A nanobody against phosphoribosyl-ATP pyrophosphatase, one substitution at a time

The starting design was a 117-residue nanobody modelled against a largely helical surface of phosphoribosyl-ATP pyrophosphatase, an enzyme of histidine biosynthesis. All structures and binding effects described here were computed, not measured.

Target sequence: MGERTANVEPRPVGPVLEELAATIAGRWDADPEASYTVRLLKGPEDRVLKKVCEEAVEVALASKDGDHDHVRYEAADLVYHLMVCLERQGVSLEELAGELAARFK

Starting nanobody: EVQLVESGGGLVQPGGSLRLSCVGSGRIFRYEIMGWYRQAPGQEPEFLARITHKGDTDYADSVKGRFTISRDLAKSTVYLQMDYLKPEDTAVYYCNAEDLFGFESAWGQGTQVTVSS

Structure prediction before any mutation:
Amino acid sequence: MGERTANVEPRPVGPVLEELAATIAGRWDADPEASYTVRLLKGPEDRVLKKVCEEAVEVALASKDGDHDHVRYEAADLVYHLMVCLERQGVSLEELAGELAARFK
Amino acid sequence: EVQLVESGGGLVQPGGSLRLSCVGSGRIFRYEIMGWYRQAPGQEPEFLARITHKGDTDYADSVKGRFTISRDLAKSTVYLQMDYLKPEDTAVYYCNAEDLFGFESAWGQGTQVTVSS
């Protein structure tokens, strides 16, 4: 890879994820070749499914290395690809949150 | 605060080959995706190829099998190998960089490729 992971300032989780979800959803109307996100949304389903699995493995490897910043970096990649996968399936961020919240009891 | 500089364009005969380079400088490490587009006079820009920081590639159907994108992360450089060139490939070729999430992008100034006998 070669690119370095840098420290980032913490941000509110809700607004960041909502903005990312809106950005992903907005790409349905774009040219199929316009961006990486569009390629994942409109291209072969296995492409995004493989990325979810790959990024999950990268998070696990970074965790075994004890590399805090690398875990954060790979976790962001995993969350992004998972959210693209959810968008393809029509599962909203609100539905995901509802599923999680139902278990808080 | 990022600069992209293309090189390697020129005049080539039909059936020939050309290799374009794009060198990134500045805060280029913030961009996970690099790619190539082209634009002929009077036409809309056309996506050609992209490559991610993990090495995943994506090609437009019009160039699949003839063009190959690659990168050297240590040199912050992306390449476009163009084989079996046709007159229709004549255009200005642009290097592009974007972040994985699609919030920001940067463009080079372009390099001319002319395919003519």
């Amino acid at each position: 890879m070669g690119e370095r992971t840098a420290n980032v300032e913490p941000r509110p989780v809700g607004p960041v994820l909502e903005e990312l979800a809106a950005t992903i959803a907005g790409r349905w109307d774009a040219d199929p070749e316009a961006s990486y996100t569009v390629r994942l949304l409109k291209g072969p389903e296995d492409r995004v499914l493989k990325k979810v699995c790959e990024e999950a493995v990268e998070v696990a490897l970074a965790s075994k290395d004890g590399d805090h910043d690398h875990v954060r970096y790979e976790a962001a990649d995993l969350v992004y690809h998972l959210m693209v996968c959810l968008e393809r399936q029509g599962v909203s961020l609100e539905e995901l949150a509802g599923e999680l919240a139902a278990r808080f009891k | 605060e990022v600069q992209l500089v293309e090189s390697g364009g020129g005049l080539v005969q039909p059936g020939g080959s050309l290799r374009l380079s794009c060198v990134g400088s500045g805060r280029i490490f913030r961009y996970e995706i690099m790619g190539w587009y082209r634009q002929a006079p009077g036409q809309e820009p056309e996506f050609l190829a992209r490559i991610t920081h993990k090495g995943d590639t994506d090609y437009a159907d019009s160039v699949k099998g003839r063009f190959t994108i690659s990168r050297d992360l240590a040199k912050s450089t992306v390449y476009l190998q163009m084989d079996y060139l046709k007159p229709e490939d004549t255009a200005v070729y642009y290097c592009n960089a974007e972040d994985l999430f699609g919030f920001e992008s940067a463009w080079g100034q372009g390099t001319q490729v002319t395919v003519s006998s």

Residues are numbered sequentially along each chain, not by an antibody scheme. The nanobody's Ile33, Arg50, Thr52 and Leu100 gathered around the target's Tyr36. CDR2 faced a charged patch, where its Lys54 paired with the target's Glu55, Glu74 and Asp77, and its Asp56 with Lys51. CDR3 lay against the target's Leu20, Thr23, Tyr80 and His81. Each variant was built on, and compared with, the best design so far, called the template.

The CDR3 substitution p.Leu100Pro was predicted to reduce affinity relative to the starting design. Leucine had rested against the target's Tyr36, Tyr80 and His81, whereas the proline variant could not be placed with confidence. Proline has less reach and restricts the backbone, either of which might have disturbed the fit among these rings.

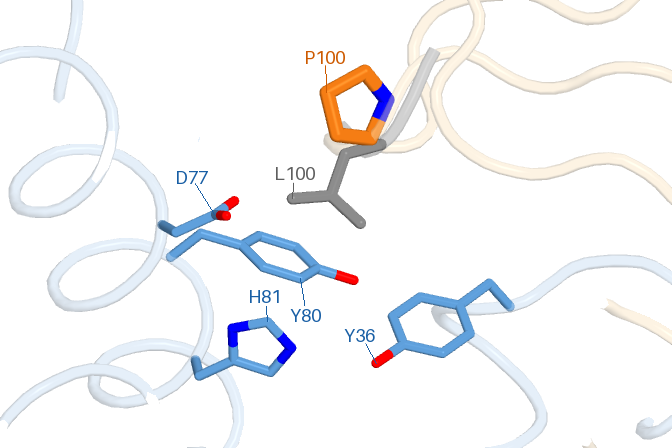
The p.Leu100Pro site with the target's Tyr36, Asp77, Tyr80 and His81, showing the old side chain in gray, the new one in orange and target residues in blue. In every panel, a dashed line is a polar contact in that particular model; the description keeps to bonds found in a majority of the models.

With p.Ile33Met in CDR1, predicted binding appeared greatly enhanced. Both side chains touched the target's Tyr36, but contacts formed elsewhere: the binder's Phe29 met the target's Arg4, while its Phe47 and Arg50 engaged Ala34. Flexible, unbranched methionine may have let the surfaces settle together more comfortably. This variant became the template.

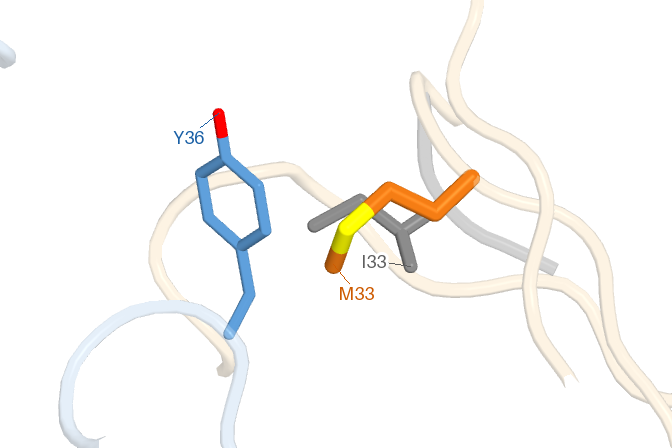
The p.Ile33Met substitution beside the target's Tyr36.

In CDR2, p.Asp58Glu yielded a binder predicted to grip the target far less firmly than the template. Aspartate had lain against the target's Arg39 and formed salt bridges with both it and Arg47. Glutamate kept the charge but gave no reliable binding arrangement, suggesting that the extra methylene put the carboxylate out of register.

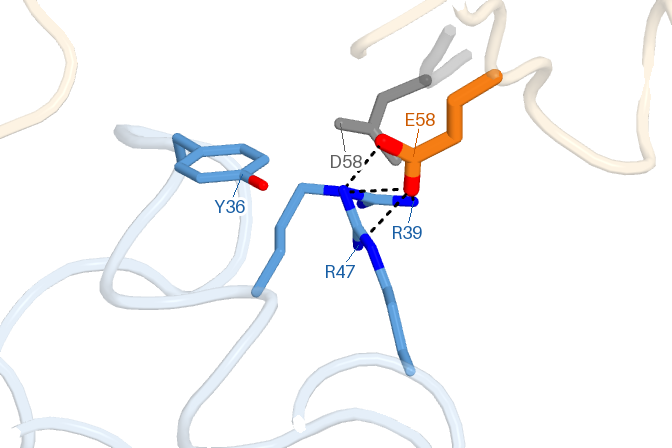
The p.Asp58Glu site with the target's Tyr36, Arg39 and Arg47.

Given p.Phe101Asn in CDR3, the variant was expected to fall far short of the template. Phenylalanine had contacted the target's Leu20 and Tyr80, with its backbone hydrogen-bonded to Arg27. Asparagine kept only Leu20, and the binder's Lys54 also lost its salt bridge to the target's Asp77. A small polar amide was probably a poor match for this hydrophobic patch.

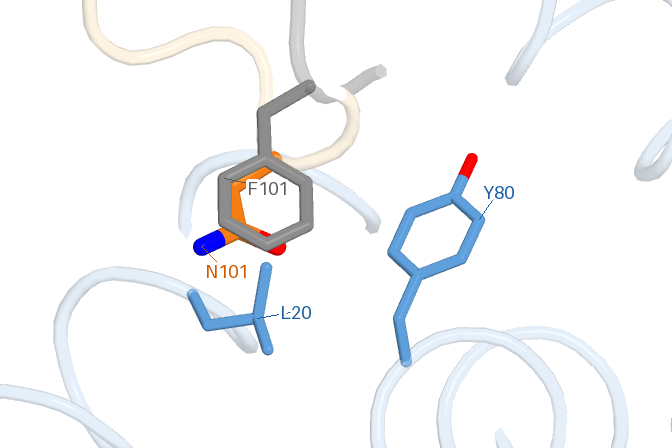
The p.Phe101Asn substitution near the target's Leu20 and Tyr80.

The p.Phe101Thr variant's computed affinity decreased. Threonine retained the contact with the target's Tyr80 and the backbone bond to Arg27, but no longer reached Leu20. Neither smaller residue spanned Leu20 and Tyr80 together, which may be what the phenyl ring contributed.

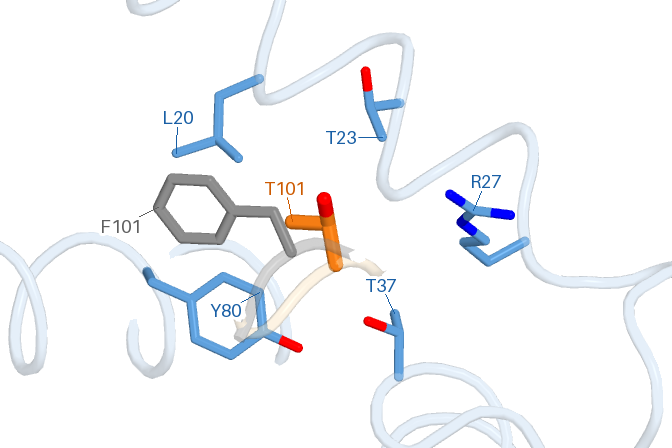
The p.Phe101Thr site with the target's Leu20, Thr23, Arg27, Thr37 and Tyr80.

Back in CDR2, p.Arg50Ile was predicted to reduce affinity sharply. Despite lying near the like-charged Arg39 of the target, the binder's arginine had leaned on Tyr36 and hydrogen-bonded to the backbone of Ala34. Isoleucine, shorter and unable to make that side-chain bond, left the complex without a dependable arrangement.

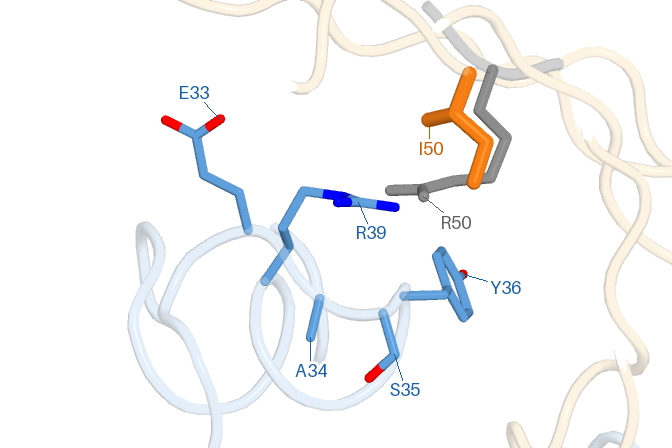
The p.Arg50Ile site beside the target's Glu33 to Tyr36 stretch and Arg39.

In the presence of p.Leu100Met, modelled binding appeared greatly diminished. Methionine kept the contacts that the template's leucine made with the target's Tyr36 and Tyr80, and added His81. Elsewhere, however, backbone hydrogen bonds disappeared between the binder's Tyr31 and the target's Arg4, and between its Asp61 and the target's Glu33. The longer side chain may have shifted how the whole nanobody sat.

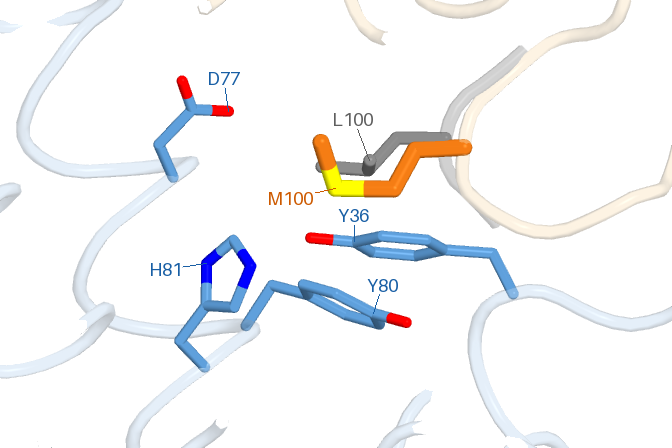
The p.Leu100Met substitution among the target's Tyr36, Asp77, Tyr80 and His81.

The CDR1 substitution p.Phe29Ser gave a binder with a much weaker predicted grip. Phenylalanine had covered Glu3 and Arg4 near the target's N-terminus and made a backbone hydrogen bond to Arg4. With serine, the binder's placement was uncertain, perhaps because so small a side chain offered that segment little to rest on.

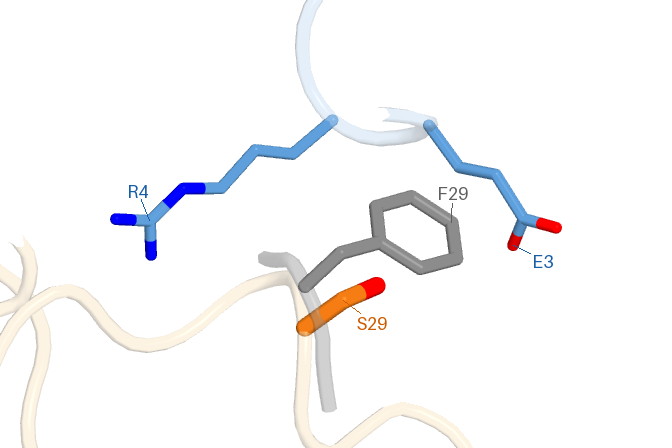
The p.Phe29Ser site with the target's Glu3 and Arg4.

With p.Arg50Ser, the variant was expected to bind far less well than the template. As with isoleucine, no trustworthy complex emerged. Serine can form hydrogen bonds, but it was probably too short to stand in for arginine at the target's Ala34 and Tyr36.

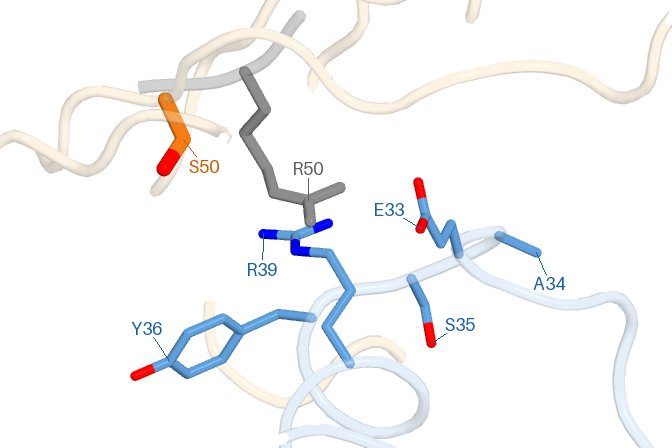
The p.Arg50Ser site with the target's Glu33, Ala34, Ser35, Tyr36 and Arg39.

The p.Phe29Asp variant's predicted affinity dropped. An acid might seem a natural partner for the target's Arg4, but aspartate only grazed it and Gly2, giving up phenylalanine's hold on Glu3 and Arg4. The target's N-terminus found other partners, with Met1 against the binder's Met34 and Arg71, and Glu3 paired with Lys54. These evidently did not compensate, and the backbone bonds from the binder's Tyr31 and Asp61 were lost too.

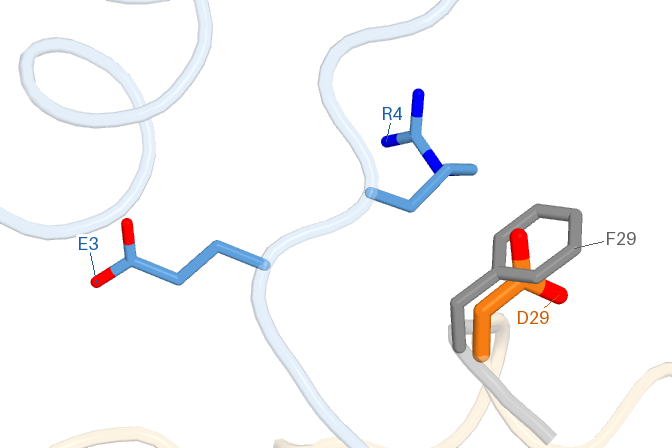
The p.Phe29Asp substitution near the target's Glu3 and Arg4.

At the same position, p.Phe29Gln was predicted to lower affinity greatly. Glutamine still touched the target's Glu3, but lost both the packing against Arg4 and the backbone bond to it. That pointed to Arg4 as an important partner for this part of CDR1.

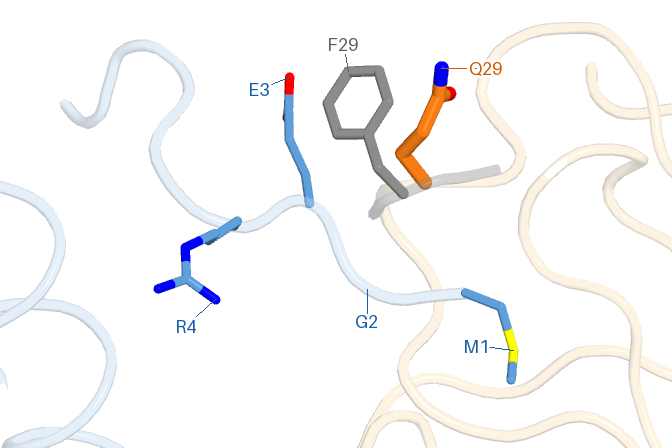
The p.Phe29Gln substitution beside the target's Met1, Gly2, Glu3 and Arg4.

With p.Leu100Val, computed binding appeared much weaker. Leucine had bridged the target's Tyr36 and Tyr80, while the valine variant found no convincing placement. Valine is shorter and branches closer to the backbone. Taken with proline and methionine, it suggested that this site required leucine's shape as well as its hydrophobicity.

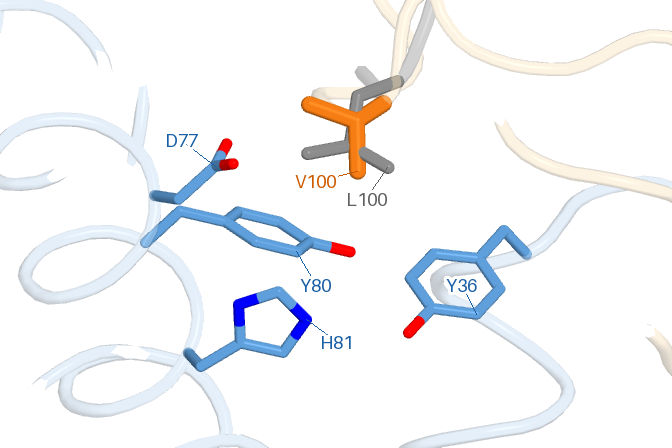
The p.Leu100Val site with the target's Tyr36, Asp77, Tyr80 and His81.

In CDR2, p.His53Trp produced a binder expected to hold the target far less firmly. Histidine had sat against the target's Tyr73 and hydrogen-bonded to Asp77. Tryptophan touched Met1, Arg4 and Tyr73 and hydrogen-bonded to Tyr73, but gave up Asp77. The binder's Thr52 also left the target's Tyr36, and its Asp61 left Glu33. The larger ring seemed to gain surface at the expense of the existing fit.

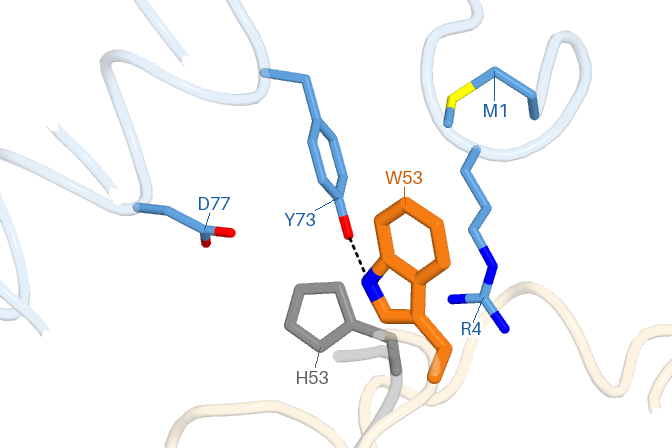
The p.His53Trp substitution with the target's Met1, Arg4, Tyr73 and Asp77.

Given p.Gly102Gln in CDR3, the variant was expected to surpass the template in binding. Glycine had only brushed the target's Arg27. Glutamine lay against Ser35 and hydrogen-bonded to the backbone of Ala34 and Tyr36. Its long, neutral amide probably suited a loop with backbone groups available for bonding. This became the template, carrying Met33 and Gln102.

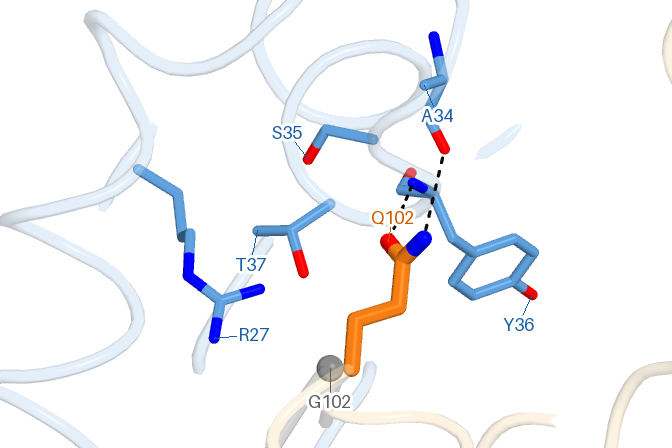
The p.Gly102Gln substitution with the target's Arg27 and its Ala34 to Thr37 stretch.

The neighbouring p.Phe103Thr variant's modelled affinity increased. Phenylalanine had contacted the target's Thr23, whereas threonine merely skimmed Arg27. However, the backbone of the binder's Gln102 gained a hydrogen bond to Arg27, so removing the bulky ring may have let the loop sit better. Thr103 joined Met33 and Gln102 in the template.

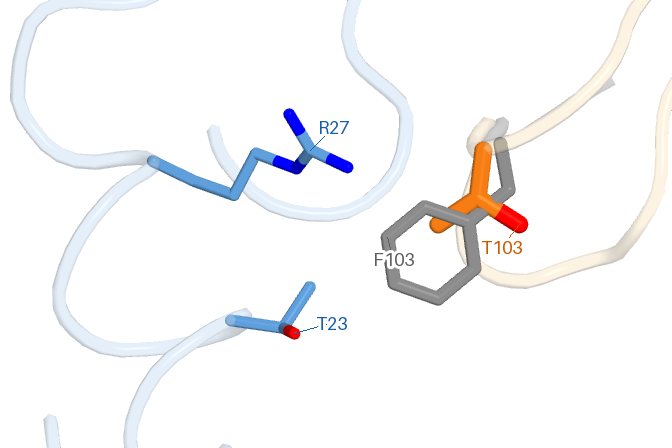
The p.Phe103Thr substitution near the target's Thr23 and Arg27.

Introduced into this updated template, p.Phe29Gln was predicted to roughly preserve affinity. This time glutamine kept phenylalanine's contacts with the target's Glu3 and Arg4, including the backbone bond, and added a side-chain hydrogen bond to Arg4. Keeping hold of Arg4 may explain the contrast with its earlier result, though the contacts did not show how the CDR3 changes allowed it. With no clear gain, Phe29 stayed.

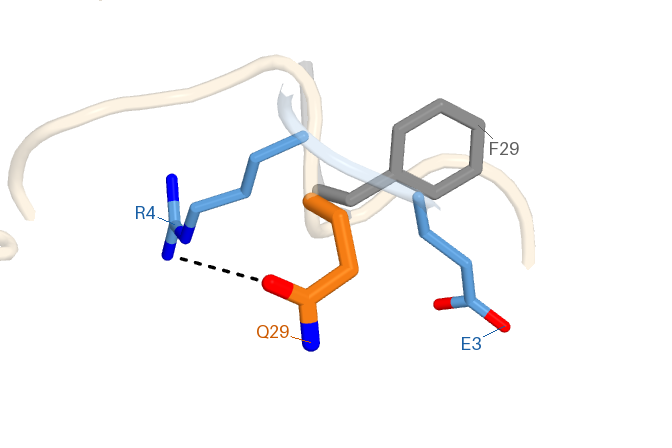
The p.Phe29Gln substitution on the updated template, with the target's Glu3 and Arg4.

In the presence of p.Glu32Leu in CDR1, predicted binding appeared strongly diminished. Glutamate had been only at the fringe of the target's Arg4 and Tyr73, and leucine made no lasting contact. Yet the binder's Phe29 lost its hold on the target's Glu3 and Arg4, while its Tyr31 met Tyr73. Glu32 may have helped position the loop, or helped keep Arg4 nearby through its charge.

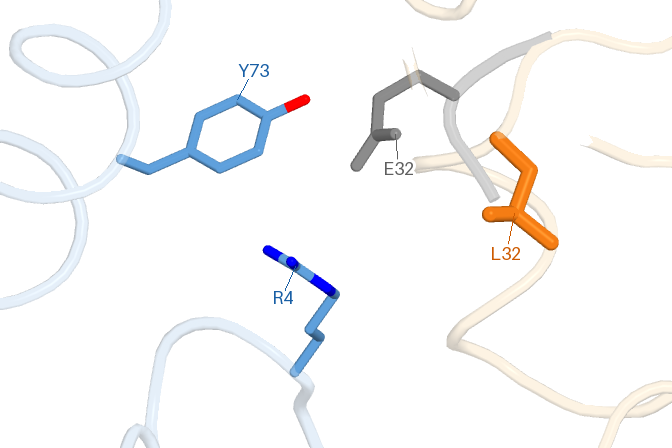
The p.Glu32Leu site with the target's Arg4 and Tyr73.

The substitution p.Arg50Tyr yielded a binder predicted to grip less firmly than the template. Tyrosine kept the contact with the target's Tyr36 and lay against Arg39 without charge repulsion, but lacked the hydrogen bond to Ala34. Its bulk perhaps replaced part of arginine's role, although all three replacements suggested that reaching the target's backbone mattered more than removing the like charge.

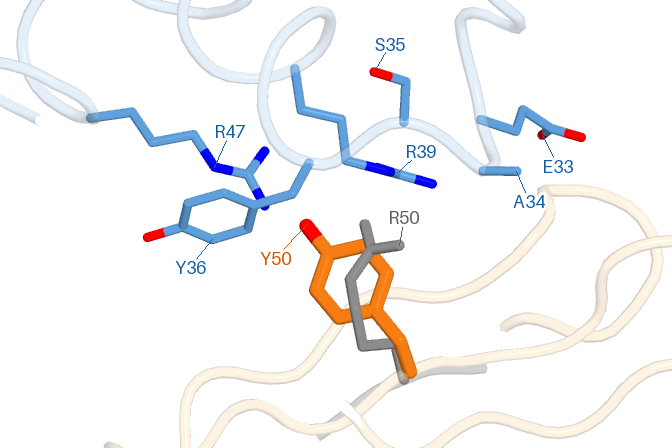
The p.Arg50Tyr substitution with the target's Glu33 to Tyr36 stretch, Arg39 and Arg47.

The best design overall combined p.Ile33Met, p.Gly102Gln and p.Phe103Thr. It was predicted to bind far better than the starting nanobody, with a confidently modelled interface.

Final nanobody: EVQLVESGGGLVQPGGSLRLSCVGSGRIFRYEMMGWYRQAPGQEPEFLARITHKGDTDYADSVKGRFTISRDLAKSTVYLQMDYLKPEDTAVYYCNAEDLFQTESAWGQGTQVTVSS

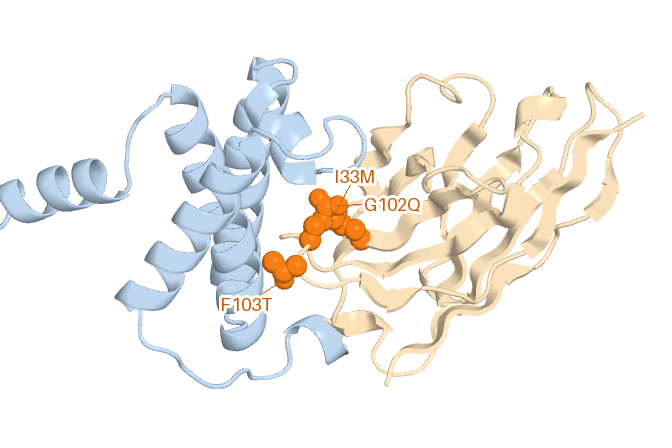
The whole final complex, with the target in pale blue, the binder in pale orange and the side chains that differ from the start as orange spheres.

The predictions favored a binder that closely surrounds the target's Tyr36 and bonds to the loop before it. That meant flexible methionine at binder position 33, leucine at 100, and long hydrogen-bonding side chains at 50 (arginine) and 102 (glutamine). They also favored a large hydrophobic ring at 101 to span the target's Leu20 and Tyr80, with the smaller threonine at 103.

On the charged side, they preferred the binder's short Asp58 for the target's Arg39 and Arg47, and its compact His53 for Tyr73 and Asp77. The binder's Lys54 and Asp56 supplied further salt bridges, though neither was varied. In CDR1, the predictions favored keeping Glu32 and a residue at 29 that holds the target's Arg4, as phenylalanine did in both backgrounds and glutamine in only one.

They argued against shrinking positions 29, 50 or 101, enlarging 53, or putting leucine at 32. Even conservative swaps at 58 and 100 were costly, and extra local contacts were no advantage when the rest of the modelled interface loosened.